# A minibinder on the strand edge of a UPF0261 domain

The binder covered an exposed strand edge, the largely hydrophobic helical face beside it, and neighbouring loops on a UPF0261 domain-containing protein from Anaerolineae. All structures and effects on binding described here came from prediction, not laboratory testing.

Target: MEELAQQGLFIGVIDFTTDELADELVGGFHNGGPDRLRVVGRLGLPQVVVPGCIDFTVHGPPHEVPDNLRGRPIYTHNPVFTLVRTLKPEMAELGRRFAERLNEASGPLKIVYPTQGLSIPSFSPTESHPQGGVFWDPEADAAFMTELRANLRPDVPILEYPRHVNDPEFGVEVAELFLKMIEI

Starting binder: SEEEKKQIFEKLLEIFEMVFELMKSGEDLDGIFIIPVNDKPDDYYKVKVILEASSLRIFLPKKQ

A model of the two together, with the target as the first chain:
Amino acid sequence: MEELAQQGLFIGVIDFTTDELADELVGGFHNGGPDRLRVVGRLGLPQVVVPGCIDFTVHGPPHEVPDNLRGRPIYTHNPVFTLVRTLKPEMAELGRRFAERLNEASGPLKIVYPTQGLSIPSFSPTESHPQGGVFWDPEADAAFMTELRANLRPDVPILEYPRHVNDPEFGVEVAELFLKMIEI
Amino acid sequence: SEEEKKQIFEKLLEIFEMVFELMKSGEDLDGIFIIPVNDKPDDYYKVKVILEASSLRIFLPKKQ
Repeated sequence: MEELAQQGLFIGVIDFTTDELADELVGGFHNGGPDRLRVVGRLGLPQVVVPGCIDFTVHGPPHEVPDNLRGRPIYTHNPVFTLVRTLKPEMAELGRRFAERLNEASGPLKIVYPTQGLSIPSFSPTESHPQGGVFWDPEADAAFMTELRANLRPDVPILEYPRHVNDPEFGVEVAELFLKMIEI
Repeated sequence: SEEEKKQIFEKLLEIFEMVFELMKSGEDLDGIFIIPVNDKPDDYYKVKVILEASSLRIFLPKKQ
């Protein structure tokens, strides 16, 4: 058991990648459960939320990818895990689900969005990858943001940064925002 | 205090650096990191980090 087991003992949370919600929606390996993204907010605790890794679902080795997903872009993460790209309609639904859950927050909340890619296999075009990473799909990612903005309470800031989710500079910016938000 | 925030900030950057490398390989992490305050061994923060198949959460508990 975590020595941090009592929720009343937290100052705040950085919720940096939320792949479980994509897995739950599309049929990936993980399950976020009905309270994912709700609990910290219900407790009134400060949180910074980054929707990283919502652009894919996680599966076991390639033969374990469900038949209905096999036509999608895939990424072999390692010998154990295969990733499958979440598509535009599912990204839109994830935007709605994020808003629904995060609207329950009664404490400080900021959503921070890295515009140059939400995951390792999703990155903007480079010289060696002129179409970007295998999961680079700005139209699908825009569907998430469109629905998030349409359904999120207007008092919740959404901060967009021209970074990839794994850029060290993005981590710096998230840490800075978090520290300004907490009282210590 | 501002000094405590600085110590937490520096640890968070170390955690991000480590976690970003683990994410490239698809590895998991469930760990606790100690942030000493004012060089006193019994005055510290514990930072709980859970990285599970590309799901990263960092919890900052109240100081002991």

The binder's third strand paired with the target's backbone from Leu9 to Thr17, while its helix lay across target Ile14, Phe16, Ala175 and Leu179. Each round changed the template, the best binder so far.

## The paired strand and the helix

Round 1 changed arginine 57 to serine, isoleucine 58 to leucine and lysine 62 to tryptophan. Arg57 had lain against target Asp15 and the like-charged Arg36, Ile58 paired with target Ile14, and Lys62 bonded to the backbone of target Gly8 and Leu9. Once these were introduced, the predicted interaction weakened. Ser57 hydrogen-bonded to target Asp15 and the pairing survived, but Trp62 gave up target Gly8 and Ile11. Those losses may have outweighed any relief from charge repulsion.

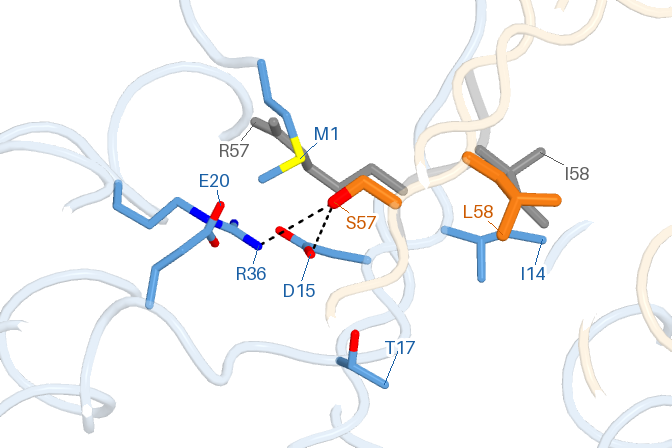
Arginine 57 to serine and isoleucine 58 to leucine near target Ile14, Asp15 and Arg36, with old side chains gray, new ones orange and target residues blue. Throughout, dashed lines are the polar contacts of just the one model drawn; only those that persist from model to model count as bonds in the text.

Round 2 changed lysine 24, which grazed target His77 and Ile120, to glutamate, and lysine 62, at the strand's end, to arginine. The pair made predicted binding weaker. Glu24 engaged both target neighbours and Arg62 reproduced the lysine's contacts. Binder Ser55 stopped packing against target Glu20, but the contacts offered no clear explanation.

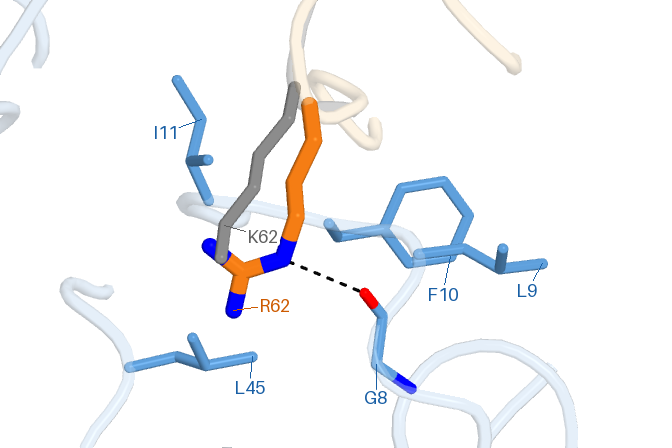
Lysine 62 to arginine beside target Gly8, Leu9 and Ile11.

Round 3 changed glutamate 4 to lysine, phenylalanine 20 to valine and tyrosine 45 to lysine. Phe20 had rested on target Phe16, Asn166 and Asp167; the other two only brushed the surface around target Ile184. Predicted binding afterwards was greatly reduced, and the binder could not be placed reliably. Losing the ring at 20 was a plausible cause, though not an isolated one.

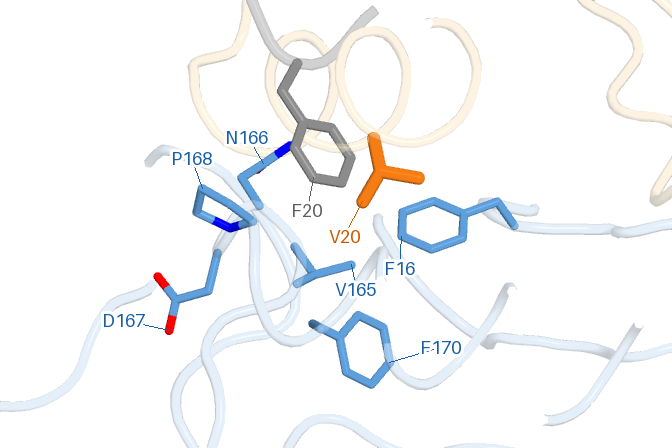
Phenylalanine 20 to valine, overlaid on the template's pose, near target Phe16, Asn166 and Asp167.

## The start of the third strand and its surroundings

Round 4 changed serine 54 to glutamate and serine 55 to asparagine. Both serines had bonded to target Thr17, with Ser54 also touching target Cys53 and Phe56, and Ser55 target Glu20. Under these changes the modelled interface became stronger, and this became the template. Glu54 added a hydrogen bond to target His77, while Asn55 bonded to the backbone of target Asp19 and Glu20. Longer polar side chains apparently reached partners the serines could not.

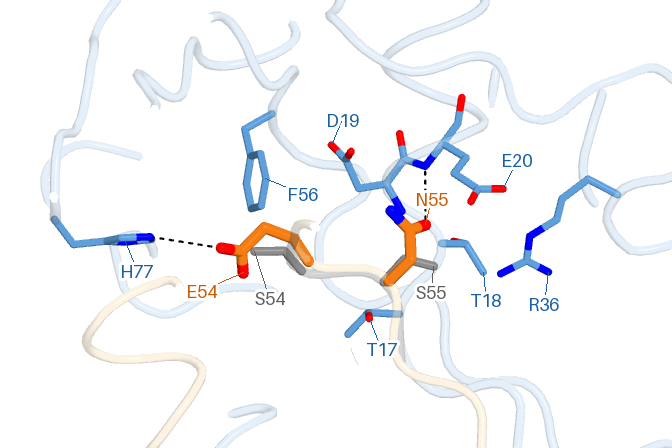
Serine 54 to glutamate and serine 55 to asparagine among target Thr17, Asp19, Glu20 and His77.

Round 5 changed lysine 5 to arginine, leucine 56 to isoleucine and phenylalanine 59 to histidine. Lys5 had bonded to the backbone of target Leu179 and Ile182, Leu56 paired with target Phe16 and Thr17, and Phe59 covered target Phe10 and Val13. With these in place, the predicted interaction weakened sharply, leaving no dependable pose. Altered branching at 56 or a more polar ring at 59 could have spoiled the strand's packing.

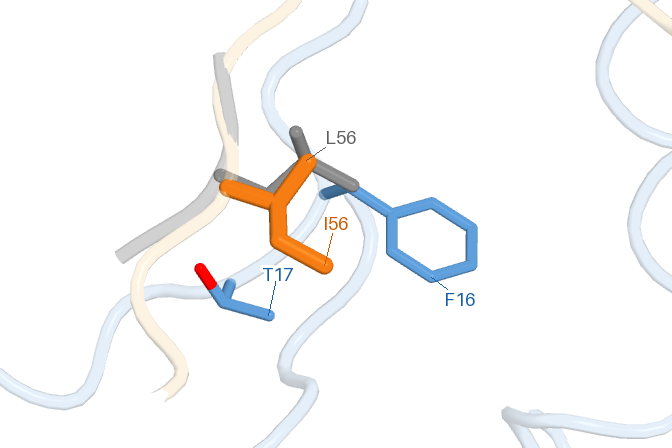
Leucine 56 to isoleucine beside target Phe16 and Thr17.

Round 6 changed aspartate 43 to tyrosine and leucine 51 to glycine, neither of which had consistently touched the target. This made computed binding weaker. The replacements found no steady partners either, and binder Lys24 and Ser25 lost contacts with target Ile120 and Asn78. Glycine may have loosened the loop leading into the paired strand.

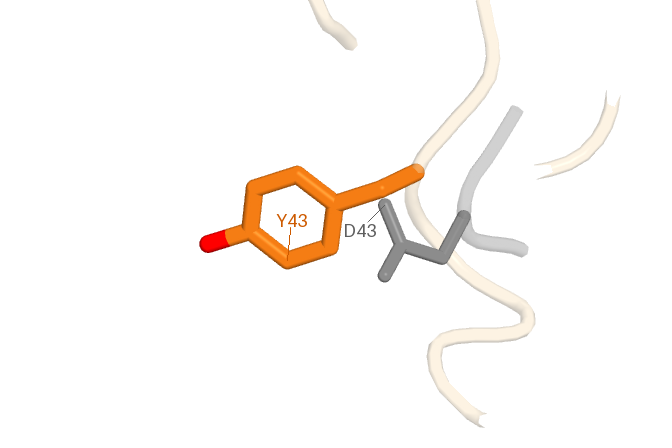
Aspartate 43 to tyrosine, with no target residue near enough to draw.

## The hydrophobic faces and the flanking loops

Round 7 changed phenylalanine 20, then against target Phe16 and Asn166, to methionine, and phenylalanine 59, on target Phe10 and Val13, to tyrosine. Binding afterwards was predicted to be much reduced. Both replacements kept their partners and added others, so the contacts did not explain the drop. Flexible methionine may have filled the site less well than a flat ring.

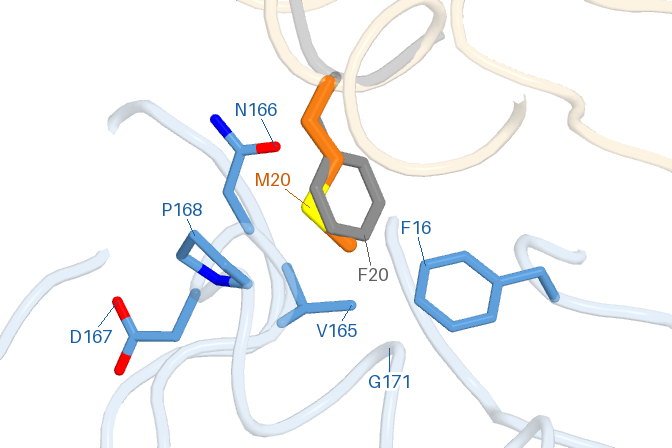
Phenylalanine 20 to methionine near target Phe16, Asn166 and Asp167.

Round 8 changed glutamate 52, which had no steady partner, to phenylalanine, and proline 61, on target Phe10, to valine. Under this pair the predicted interface became much stronger, and the variant took over as template. Phe52 packed against target His30, and Val61 stayed on target Phe10. The ring probably buried additional surface, while valine suits a strand better than proline; either could have driven the gain.

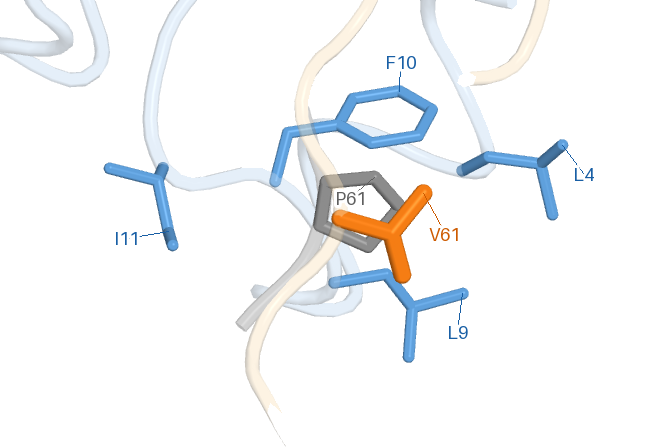
Proline 61 to valine beside target Leu9, Phe10 and Ile11.

Round 9 changed isoleucine 8, on target Leu179, to arginine, and phenylalanine 20, on target Phe16, Asn166 and Asp167, to isoleucine. Once both were introduced, the modelled interaction weakened severely and no trustworthy placement emerged. A charge against leucine and another missing ring at 20 were both likely liabilities.

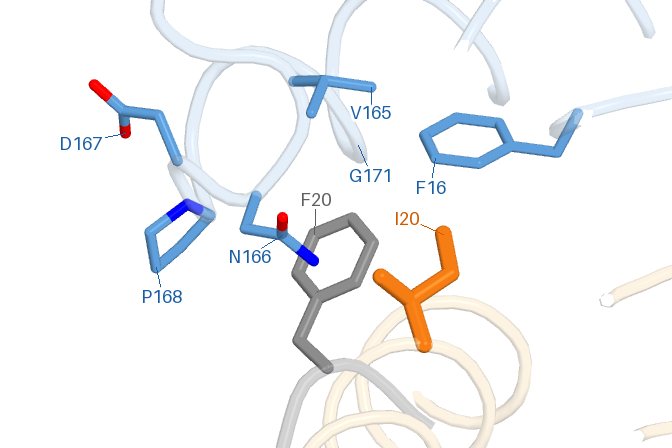
Phenylalanine 20 to isoleucine, overlaid on the template's pose, near target Phe16, Asn166 and Pro168.

Round 10 changed aspartate 28 to tyrosine, aspartate 43 to tyrosine and isoleucine 50 to arginine, all positions without steady target contacts. Together they made predicted binding stronger and were carried forward. Tyr28 settled on target Val80 and Phe81, Tyr43 on target Ile184, and Arg50 on target His30. The wider footprint seemingly outweighed hydrogen bonds lost by binder Ser1 and Lys5. Tyr43 had also featured in round 6, so its own contribution remained uncertain.

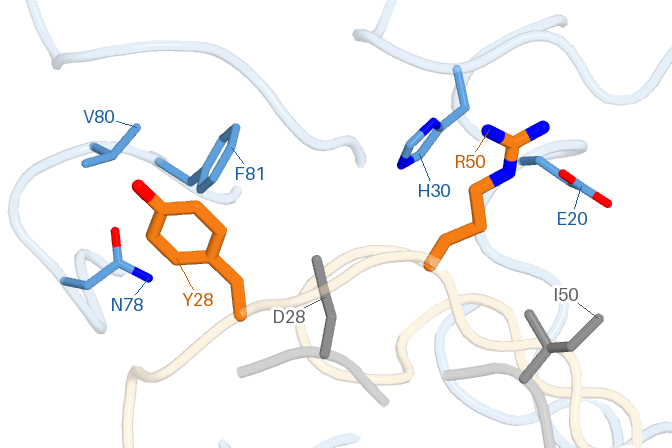
Aspartate 28 to tyrosine and isoleucine 50 to arginine near target His30, Val80 and Phe81.

## The strand's side chains and the end of the helix

Round 11 changed isoleucine 58, paired with target Ile14, to methionine, and leucine 60, packed on target Ile11 and Phe178, to histidine. Computed binding afterwards fell steeply, with no convincing pose. Histidine probably suited that greasy patch poorly, and methionine lacks the branching that favors a strand.

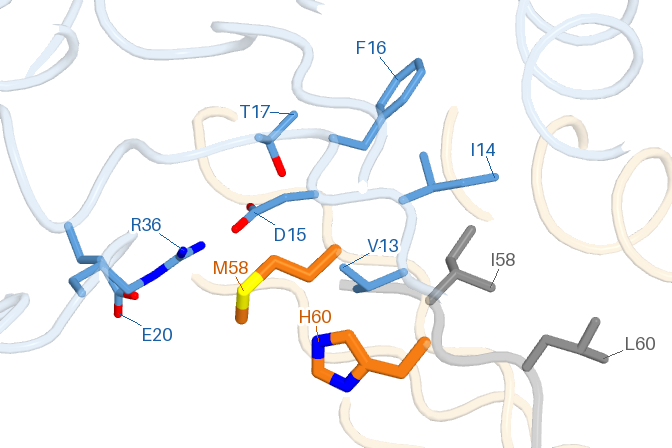
Isoleucine 58 to methionine and leucine 60 to histidine, overlaid on the template's pose, near target Val13, Ile14 and Phe16.

Round 12 changed methionine 23, on target Phe16 and Ile120, to phenylalanine, and asparagine 55, bonded to target Asp19 and Glu20, to histidine. Under these changes the predicted interface became weaker. Phe23 additionally touched target Thr17 and Asn166, but His55 lost the asparagine's bonds to target Asp19 and Glu20, the likelier cost.

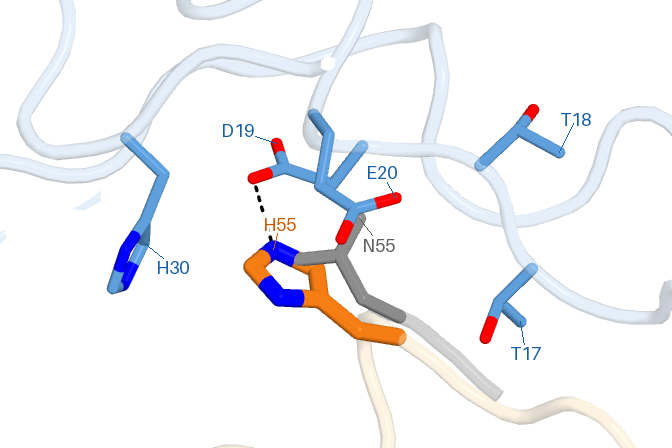
Asparagine 55 to histidine beside target Thr17, Asp19 and Glu20.

Round 13 changed tyrosine 43, on target Ile184, to arginine, and isoleucine 58, opposite target Ile14, to tryptophan. With both introduced, the predicted interaction weakened greatly and the binder's position became uncertain. Tryptophan may have crowded the strand pairing, though even leucine and methionine here had accompanied declines.

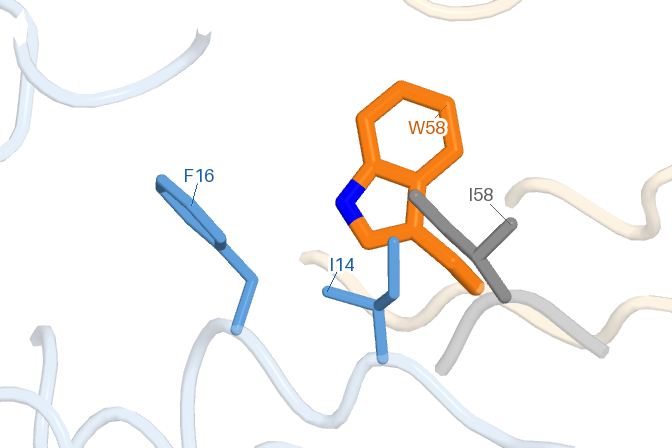
Isoleucine 58 to tryptophan near target Ile14 and Phe16.

Round 14 changed methionine 23 to tryptophan, tyrosine 44 to glutamate and asparagine 55 to proline. Met23 had touched target Phe16 and Ile120, Tyr44 skimmed target Gln7 and Gly8, and Asn55 bonded to target Thr17, Asp19 and Glu20. These made modelled binding far weaker. Trp23 lost target Phe16, Glu44 had no steady partner, and Pro55 merely packed on target Glu20. Proline cannot donate hydrogen bonds, which probably mattered here.

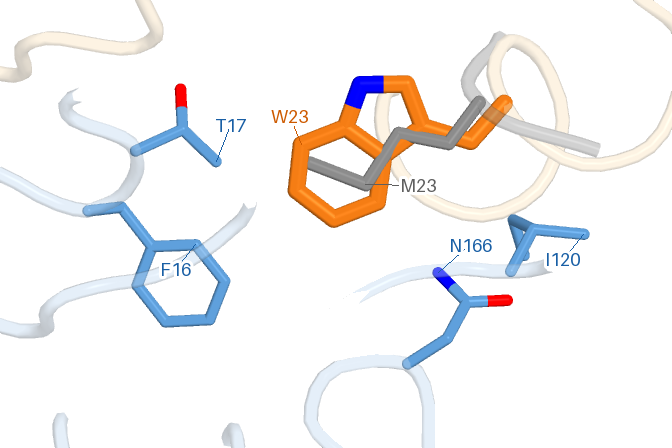
Methionine 23 to tryptophan among target Phe16, Thr17, Ile120 and Asn166.

## The helix face and the strand's approach

Round 15 changed phenylalanine 9 to tryptophan and phenylalanine 16 to valine. Binder Phe9 had covered target Ala175, Glu176 and Leu179, and binder Phe16 target Ile14, Phe16, Gly171 and Val174. Predicted binding afterwards was reduced. Trp9 kept the same partners, but Val16 reached only target Gly171, suggesting an underfilled hydrophobic site.

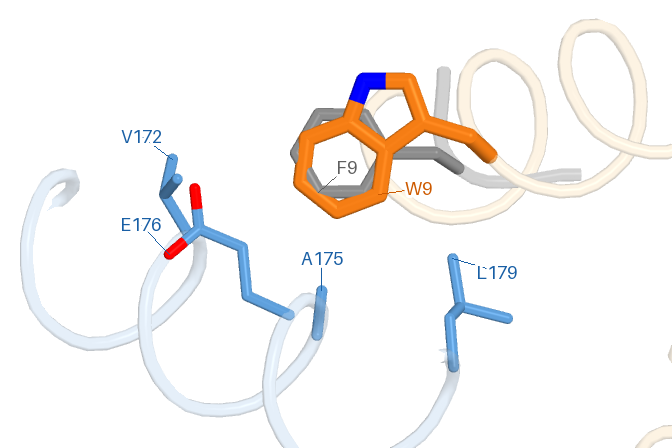
Phenylalanine 9 to tryptophan against target Ala175, Glu176 and Leu179.

Round 16 changed leucine 51 to phenylalanine, arginine 57 to aspartate and lysine 63 to tyrosine. Leu51 now packed on target Phe29, His30 and Phe81, Arg57 lay against target Asp15 and Arg36, and Lys63 scarcely reached target Gln7 and Gly8. Under these changes the computed interface became much weaker. Phe51 and Tyr63 had no steady contacts, and Asp57 only grazed target Ile14. Lost loop packing and an acid near target Asp15 probably both hurt.

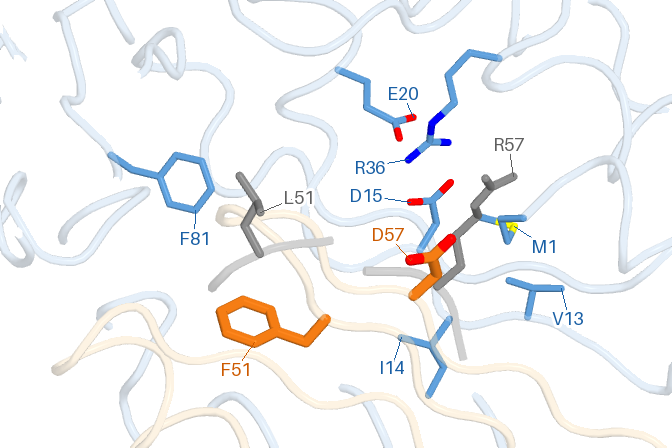
Leucine 51 to phenylalanine and arginine 57 to aspartate near target Asp15, Arg36 and Phe81.

## The whole interface

The best design came from round 10 and retained the changes from rounds 4 and 8. Its interface was confidently modelled, and its predicted binding far exceeded that of the start.

Final binder: SEEEKKQIFEKLLEIFEMVFELMKSGEYLDGIFIIPVNDKPDYYYKVKVRLFAENLRIFLVKKQ

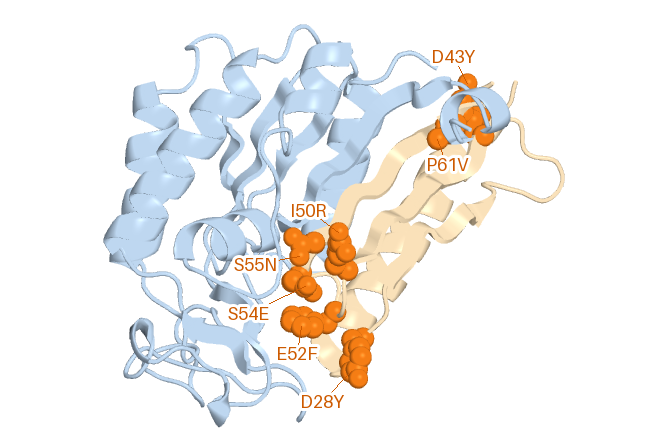
The final complex, target pale blue and binder pale orange, with side chains that differ from the start as orange spheres.

Because changes always came in groups, preferences at single positions remained inferences. The predictions favored a binder strand paired along target Leu9 to Thr17, with hydrophobic Leu56, Ile58, Phe59, Leu60 and Val61, and a long, basic Arg57 beside target Asp15. At the strand's start they favored polar Glu54 and Asn55, the latter bonding to target Asp19 and Glu20.

On the binder's helix, they favored rings at 16 and 20 over target Phe16, with Ile8 and Phe9 against target Leu179 and flexible Met23 on target Ile120. At the rim, binder Tyr28, Arg50, Leu51 and Phe52 supplied the bulk to cover the target's loops around His30 and Phe81.

The models argued against smaller or non-aromatic residues at binder positions 16 and 20, charged or polar ones at 8 and 60, replacement of Ile58, an acid at 57, and anything at 55 that sacrificed the asparagine's hydrogen bonds.